Minibinder design against a bacterial CBS domain-containing protein

Target sequence: MPEPEQVTRVKDVMRKDVVTIDGTATIIDALHLMTENSIKSLVITPHSETDAYGIVTFTDIAKKIVASDERIEMLNVFDIMTKPCIAVRGNLNIRYAVKLLTDLNISRAIVVDGDILKGIVSLSDIIKMLTKGIK

Starting binder sequence: MSLEEKFKKLKKLLEELEKEFPDEFEDVIEDSSDYVYVLFQRGYSEEEIKKQVEEIVKDYGVPKDNPNIVEFKKRAYELYEEIKKE

The predicted pose of the binder on its target:
């Protein structure tokens, strides 16, 4: 069993530059925000303590446009987002973060402590960290 | 109760349960607890969740008959079933 000091945690690899949007925003607004911040995903904040976070990605928007003939001007973030978004805590051992993401067939989760959003962790970020010292 | 409300309640109750166990089991208990409430949210059965938790306990090298692990699993699964029924 590895020593606690040797364990890499989600908080050690997560991206902290999270941009949020309200679910009532238009998809056009979401796309502008993604472009302005050079990001491909946005987190939707909950409306109450009993509500969950959501997530919307550029890929989700593209799939919706391709899969349907709906006009993107008529769509809101609620129409496309994934909610509830999977949330993990920062102390989670990244071994199990990878396992959760792969078992659930998703590429990323948000990182929260209590109800406070701390970041986003993705399979690609974890893999990059794990392979950083391999030569 | 909506699924979102059930998930939030389960998450909170599991985090409270974790605090009742010795710090030396913190990693195995917290990681197992994360599996319970995340897989609950995705509709996994208790049997599937139990299998994953057993893998975590094994990976940490903690004997499956350790009294703290046995007690944590018993109470965590009871919480899962109680919340599921609400």
């Amino acid at each position: 069993m590895p020593e606690p000091e040797q364990v890499t945690r989600v908080k050690d690899v997560m991206r902290k530059d999270v941009v949020t949007i309200d679910g009532t925003a238009t998809i056009i607004d979401a796309l502008h925000l993604m472009t302005e911040n050079s990001i491909k995903s946005l987190v939707i904040t909950p409306h109450s303590e009993t509500d969950a976070y959501g997530i919307v990605t550029f890929t989700d928007i593209a799939k919706k446009i391709v899969a349907s003939d709906e006009r993107i001007e008529m769509l809101n973030v609620f129409d496309i987002m994934t909610k509830p978004c999977i949330a993990v805590r920062g102390n989670l051992n990244i071994r199990y973060a990878v396992k959760l993401l792969t078992d659930l067939n998703i590429s990323r989760a948000i990182v929260v402590d209590g109800d406070i959003l701390k970041g986003i962790v993705s399979l690609s970020d974890i893999i990059k960290m794990l392979t950083k010292g391999i030569k | 109760m909506s699924l979102e409300e059930k998930f939030k309640k389960l998450k909170k109750l599991l985090e409270e349960l974790e605090k009742e166990f010795p710090d030396e089991f913190e990693d195995v208990i917290e990681d197992s607890s994360d599996y319970v409430y995340v897989l609950f949210q995705r509709g996994y059965s208790e049997e599937e969740i139990k299998k994953q938790v057993e893998e975590i306990v094994k990976d940490y090298g903690v004997p499956k008959d350790n009294p703290n692990i046995v007690e944590f699993k018993k109470r965590a699964y009871e919480l899962y079933e109680e919340i599921k029924k609400e």

All structures and effects described here are computed rather than measured, and real binding may differ.

1. The first substitution is Tyr35Val, in helix 2 of the binder. The starting design has no reliable placement on the target, so Tyr35 has no known contacts. The mutant is predicted to strengthen binding greatly and becomes the incumbent, the best design so far. Val35 only grazes the target's Tyr96 and Leu100. With so little direct contact, the gain may come from removing a bulky ring that kept the helix from settling against this hydrophobic surface.

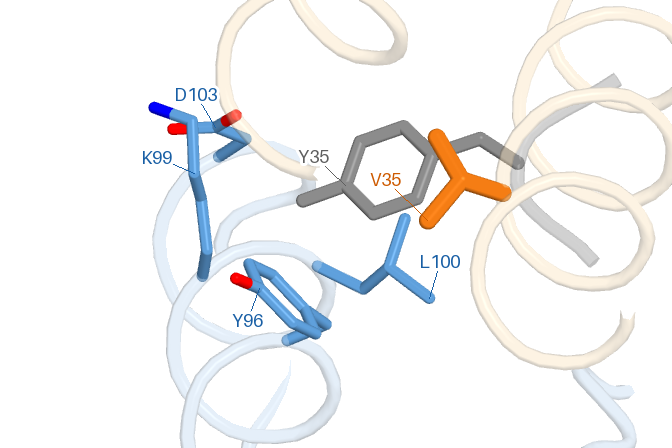
Tyr35Val beside target Tyr96, Lys99, Leu100 and Asp103, with the old side chain in gray, the new one in orange and target residues in blue. Only one of the repeated predictions is pictured each time, with dashes for its possible hydrogen bonds; a bond that most other predictions lack is treated as absent in the text.

2. This mutant combines Glu4Ser in helix 1 with Ile56Asp in helix 3. Glu4 lies near the target's similarly charged Asp51, and Ile56 rests against target Tyr96. Computed binding goes down sharply, and the binder can no longer be placed with confidence. Putting a carboxylate where a hydrocarbon met an aromatic ring is the likelier cause, though the substitutions are not tested separately.

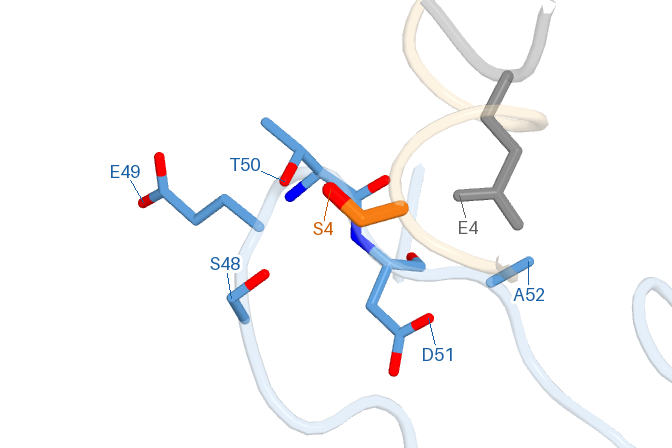
Glu4Ser, laid onto the incumbent's pose, near target Glu49, Thr50, Asp51 and Ala52.

3. Lys11His in helix 1 is paired with Asp27Glu in helix 2. Lys11 hydrogen-bonds to the backbone of target Gly114, and Asp27 forms a salt bridge with target Arg9. The pair is expected to reduce affinity. Glu27 keeps the bridge and binder Asp31 joins it, but His11 merely brushes target Arg89 and Val112, and binder Tyr60 loses its hydrogen bond to target Asn93. The lost hydrogen bonds may explain the decline.

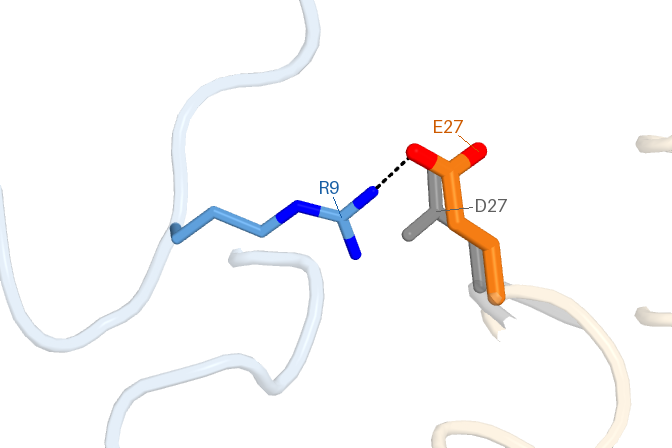
Asp27Glu beside target Arg9.

4. Next come Tyr37Ile in helix 2 and Glu86Leu at the binder's C terminus. Tyr37 makes slight contact with target Ala87, while Glu86 has no lasting partner. The mutant scores above the incumbent and replaces it. Neither new side chain touches the target consistently, but binder Phe7 now meets target Pro84, and binder Gln41 hydrogen-bonds to the backbone of target Cys85. The benefit seems indirect, perhaps a small change in how the helices sit, and cannot be assigned to either substitution.

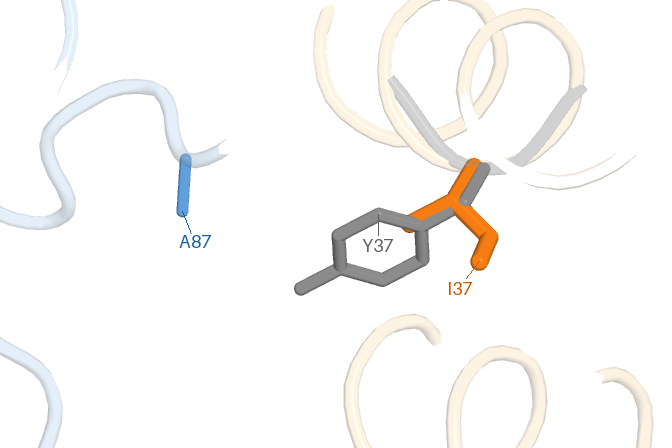
Tyr37Ile beside target Ala87.

5. Lys8Leu in helix 1 accompanies Val38Tyr in helix 2. Lys8 hydrogen-bonds to the backbone of the target loop at Glu49, Thr50 and Asp51 and leans on Ala52, while Val38 nestles against target Ile86 and Leu100. Together the substitutions are predicted to be very harmful, leaving no dependable binding pose. Tyrosine may be too large for the space valine fills, and leucine cannot make the side-chain hydrogen bonds of lysine.

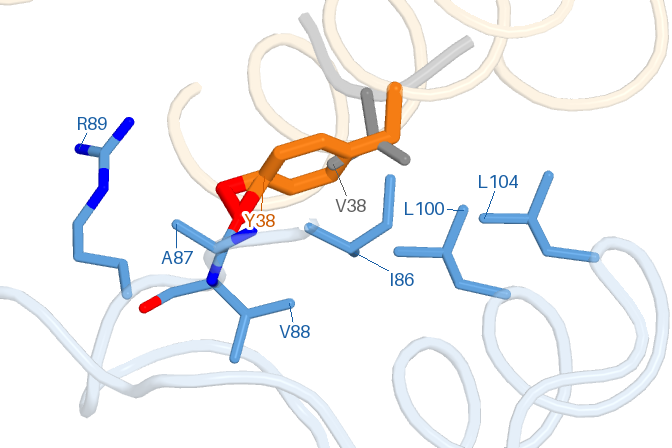
Val38Tyr among target Ile86, Ala87, Val88, Arg89, Leu100 and Leu104.

6. Helix 1 receives Lys8Ile and Glu18Asp. Lys8 holds the same target loop as before, and Glu18 forms a salt bridge with target Arg89. Computed binding stays about level, and the incumbent remains. Ile8 lies against target Thr50 and Asp51, and Asp18 preserves the bridge. Binder Gln41 gains a hydrogen bond to the backbone of target Pro84, while binder Asp34 slips off target Leu92. Since position 8 can do without lysine here, Val38Tyr looks the likelier culprit in the previous mutant.

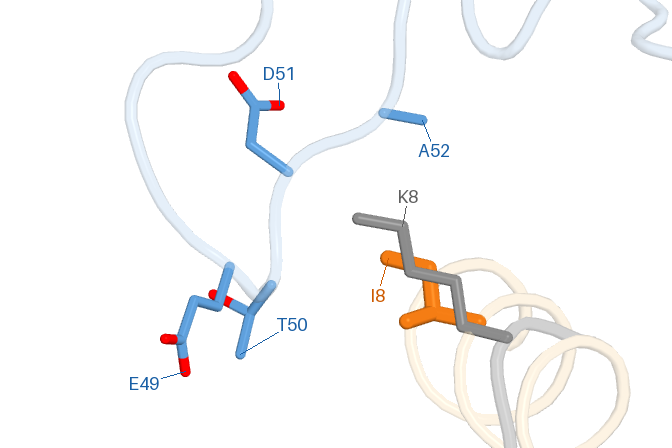
Lys8Ile beside target Glu49, Thr50, Asp51 and Ala52.

7. Glu15Leu changes a helix 1 residue that only skims target Arg89 and Gly114. It is predicted to be harmless but brings no clear gain, so it is not kept. Leu15 sits against Arg89, and binder Gln41 again reaches the backbone of target Pro84. Arginine's long hydrocarbon stem can accommodate a nonpolar neighbor, though that may only offset the loss of a nearby negative charge.

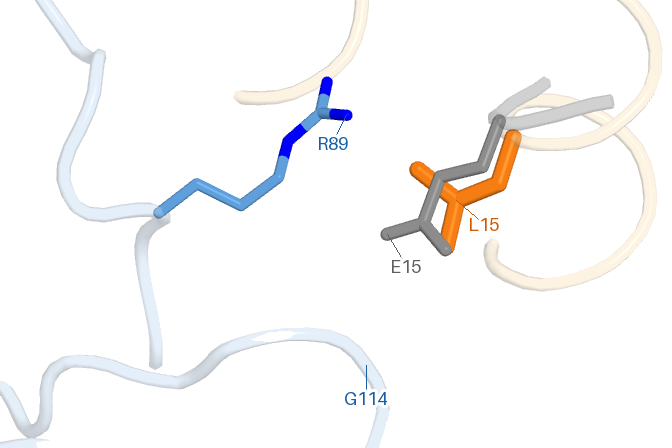
Glu15Leu beside target Arg89 and Gly114.

8. Lys11Phe alone replaces the lysine that bonds to the backbone of target Gly114. This mutant scores below the incumbent. Phe11 leans on target Arg89, and binder Glu5 and Lys8 gain contact around target Thr50, but binder Glu4 loses a hydrogen bond to the backbone of target Ala52 and binder Phe7 leaves target Pro84. Both rings tried at position 11 give up the Gly114 bond, suggesting that lysine's long, flexible hydrogen-bond donor suits this spot better.

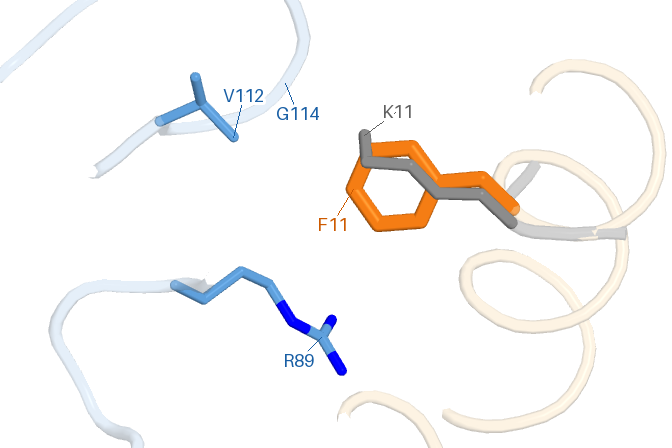
Lys11Phe beside target Arg89, Val112 and Gly114.

9. Glu18Lys is tried with Leu39Val in helix 2. Glu18 pairs with target Arg89, and Leu39 rests on target Leu100. The combination is predicted to weaken binding severely, and no credible pose remains. Lysine would face a like charge in Arg89, and the shorter valine might fall short of Leu100. Either or both could be responsible.

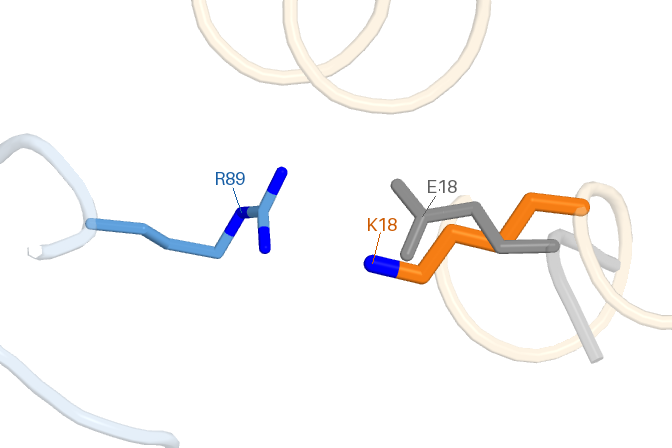
Glu18Lys beside target Arg89.

10. Asp59Thr alters a helix 3 residue that lies against target Tyr96 and hydrogen-bonds to it. Computed binding goes down. Thr59 retains both interactions and also touches target Arg95, while binder Val35 loses contact with target Leu100 and binder Glu4 loses its bond to target Ala52. The local contacts do not explain the drop, but aspartate's charge may matter on a target helix that carries Arg95 and Lys99.

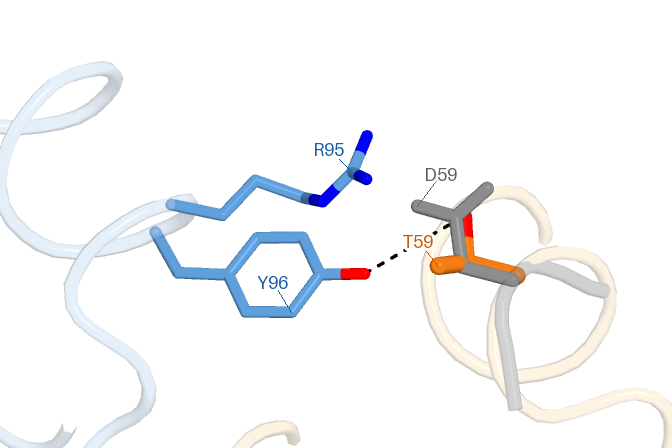
Asp59Thr beside target Arg95 and Tyr96.

11. Glu26Lys in helix 2 comes with Tyr80Trp in helix 4. Glu26 just reaches target Asn91, and Tyr80 has no regular contact with the target. Expected affinity is essentially unchanged, and neither is adopted. Lys26 stays marginal and Trp80 stays clear of the target, which probably explains the tolerance. Binder Glu4 moves away from target Asp51 and Ala52, and binder Phe7 from target Pro84, at no evident net cost.

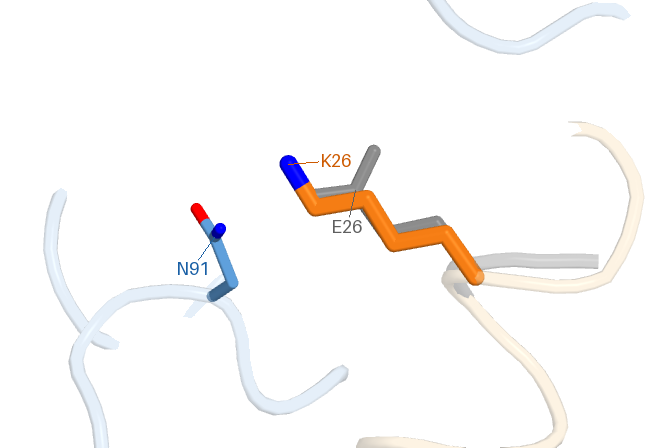
Glu26Lys beside target Asn91.

12. Phe7Leu and Glu15Met both fall in helix 1, where Phe7 touches target Pro84 and Glu15 lightly contacts target Arg89 and Gly114. The pair is expected to enhance affinity and is carried into a new incumbent. Leu7 keeps the proline contact and Met15 lies along Arg89. Binder Lys8 trades its backbone bond at target Asp51 for a salt bridge with target Asp115, and binder Gln41 bonds to the backbone of Pro84. Helix 1 may fit more closely, but neither substitution can be credited alone.

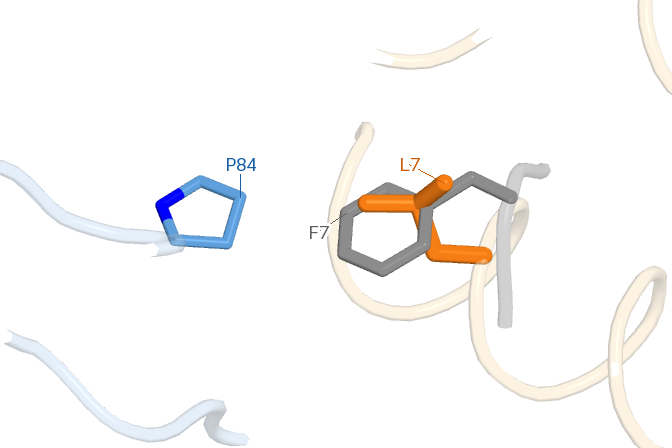
Phe7Leu beside target Pro84.

13. Gln52Leu replaces a helix 3 residue that rests against target Lys99 and hydrogen-bonds to target Asp103. Predicted binding falls steeply, and the binder's position becomes uncertain. Leucine is similar in size but has no amide to offer Asp103, so this charged patch probably needs a polar partner.

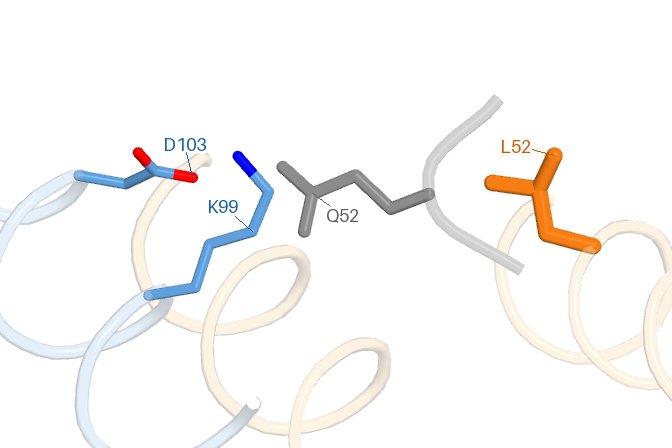
Gln52Leu, laid onto the incumbent's pose, beside target Lys99 and Asp103.

14. Asp59Met revisits the residue that touches and hydrogen-bonds to target Tyr96. The mutant scores far below the incumbent. Met59 leaves Tyr96 for target Asn93. Despite some new contacts elsewhere, binder Asp31, Leu39 and Tyr44 lose their hold on target Tyr96, Leu100 and Asp103, respectively. Threonine kept the hydrogen bond and did less predicted harm, which suggests that both the bond and the charge of aspartate contribute.

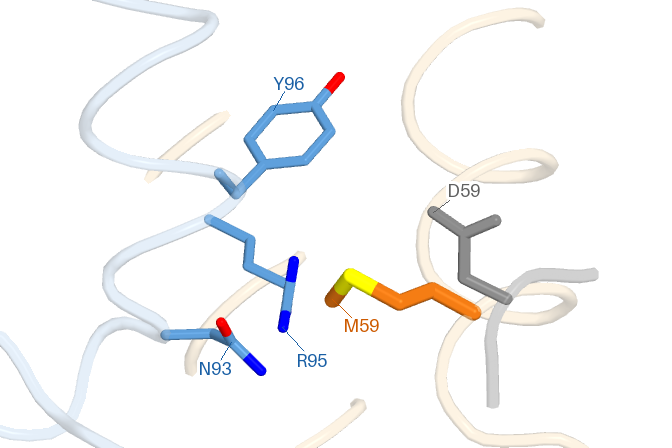
Asp59Met beside target Asn93, Arg95 and Tyr96.

15. Glu18Tyr is combined with Tyr44Asn, in the loop after helix 2. Glu18 bridges to target Arg89, while Tyr44 hydrogen-bonds to the backbone of target Asp103 and covers Leu104. A large reduction in affinity is expected. Tyr18 finds no stable partner and Asn44 hardly reaches Leu104. New salt bridges from binder Glu30 to target Arg89 and binder Glu55 to target Lys99 do not compensate. Both substitutions remove plausible anchors, so their shares are unknown.

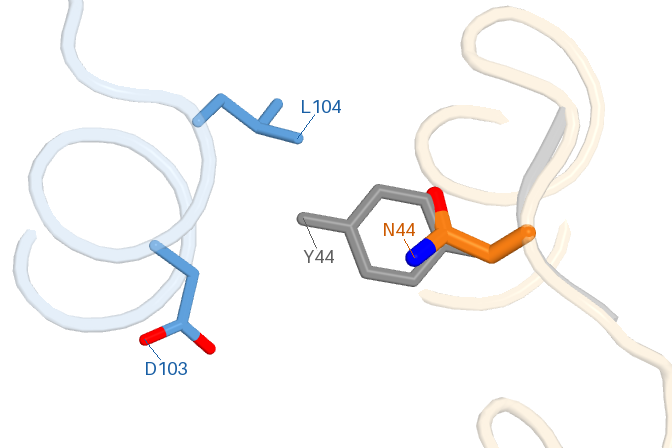
Tyr44Asn beside target Asp103 and Leu104.

16. Leu7Ala shortens the helix 1 side chain that meets target Pro84. It is predicted to weaken binding. Ala7 has no sustained target contact, binder Gln41 loses its bond to Pro84, and binder Lys8 returns from target Asp115 to the backbone of Asp51. Leucine and phenylalanine can both reach the proline, so this position seems to need more hydrophobic bulk than a methyl group.

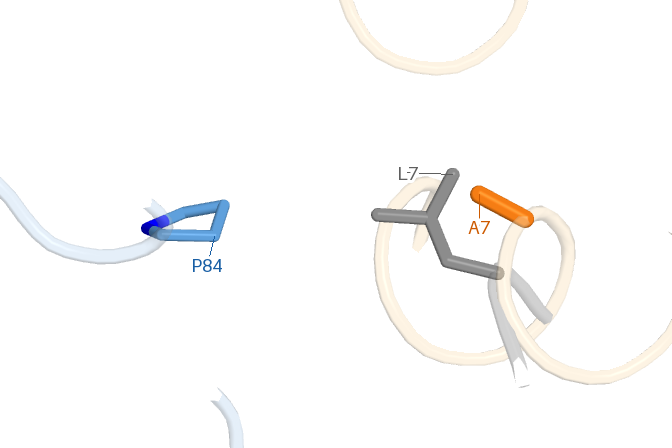
Leu7Ala beside target Pro84.

17. Glu5Asp in helix 1 and Glu30Asp in helix 2 each shorten an acidic side chain. Glu5 has no persistent target contact, whereas Glu30 lies against target Arg89 and hydrogen-bonds to it through the binder backbone. The mutant scores about even with the incumbent, which stays. Asp5 remains uninvolved, and Asp30 gives up the close packing but keeps the bond, presumably because a backbone interaction depends little on side-chain length.

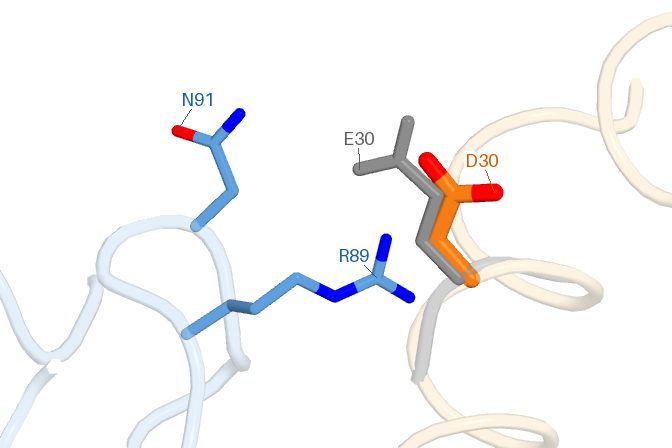
Glu30Asp beside target Arg89 and Asn91.

The best design overall is mutant 12, which carries Phe7Leu, Glu15Met, Tyr35Val, Tyr37Ile and Glu86Leu. It is predicted to bind far better than the starting design, with a confidently modelled interface.

Final binder sequence: MSLEEKLKKLKKLLMELEKEFPDEFEDVIEDSSDVVIVLFQRGYSEEEIKKQVEEIVKDYGVPKDNPNIVEFKKRAYELYEEIKKL

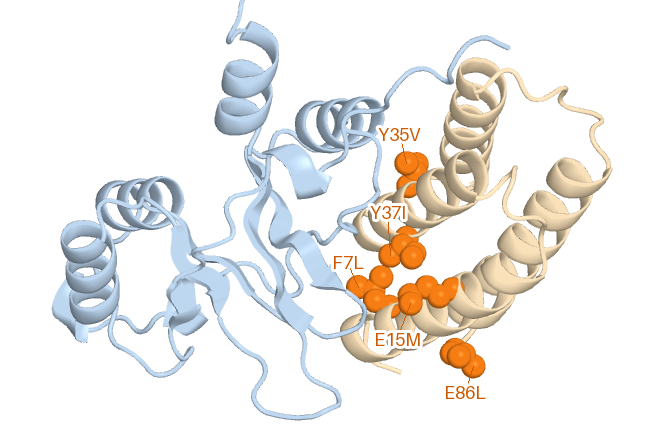
The final complex, with the target in pale blue, the binder in pale orange and side chains that differ from the start as orange spheres.

The predictions favor compact hydrophobic side chains against target Ile86, Tyr96 and Leu100, supplied by binder Val35, Val38, Leu39 and Ile56. Valine over tyrosine at position 35 is directly supported, while the evidence for the other three comes from paired substitutions. Beside this core, Leu7 covers target Pro84, Gln41 bonds to the backbone of target Pro84 and Cys85, and Arg42 and Tyr44 lie against target Leu104.

Among the polar contacts, the clearest predicted preferences are for Gln52 opposite target Asp103 and Asp59 at target Tyr96. Lysine is also favored at position 11, although its bond to target Gly114 is not among the final modelled contacts. Target Arg89 is met by the acids at binder positions 18 and 34, the backbone at 30 and the nonpolar Met15. Binder Asp27 pairs with target Arg9, Lys8 with target Asp115, and Asp31 and Tyr60 hydrogen-bond to target Asn93.

The predictions argue against tyrosine at binder position 35, alanine at 7, phenylalanine at 11, leucine at 52, and threonine or methionine at 59. Less certainly, they discourage a large ring at 38, a charge at 56, loss of the acid at 18, and shorter side chains at 39 or 44. Positions 5, 26 and 80 lie at or beyond the edge of the interface and appear to tolerate the changes tried.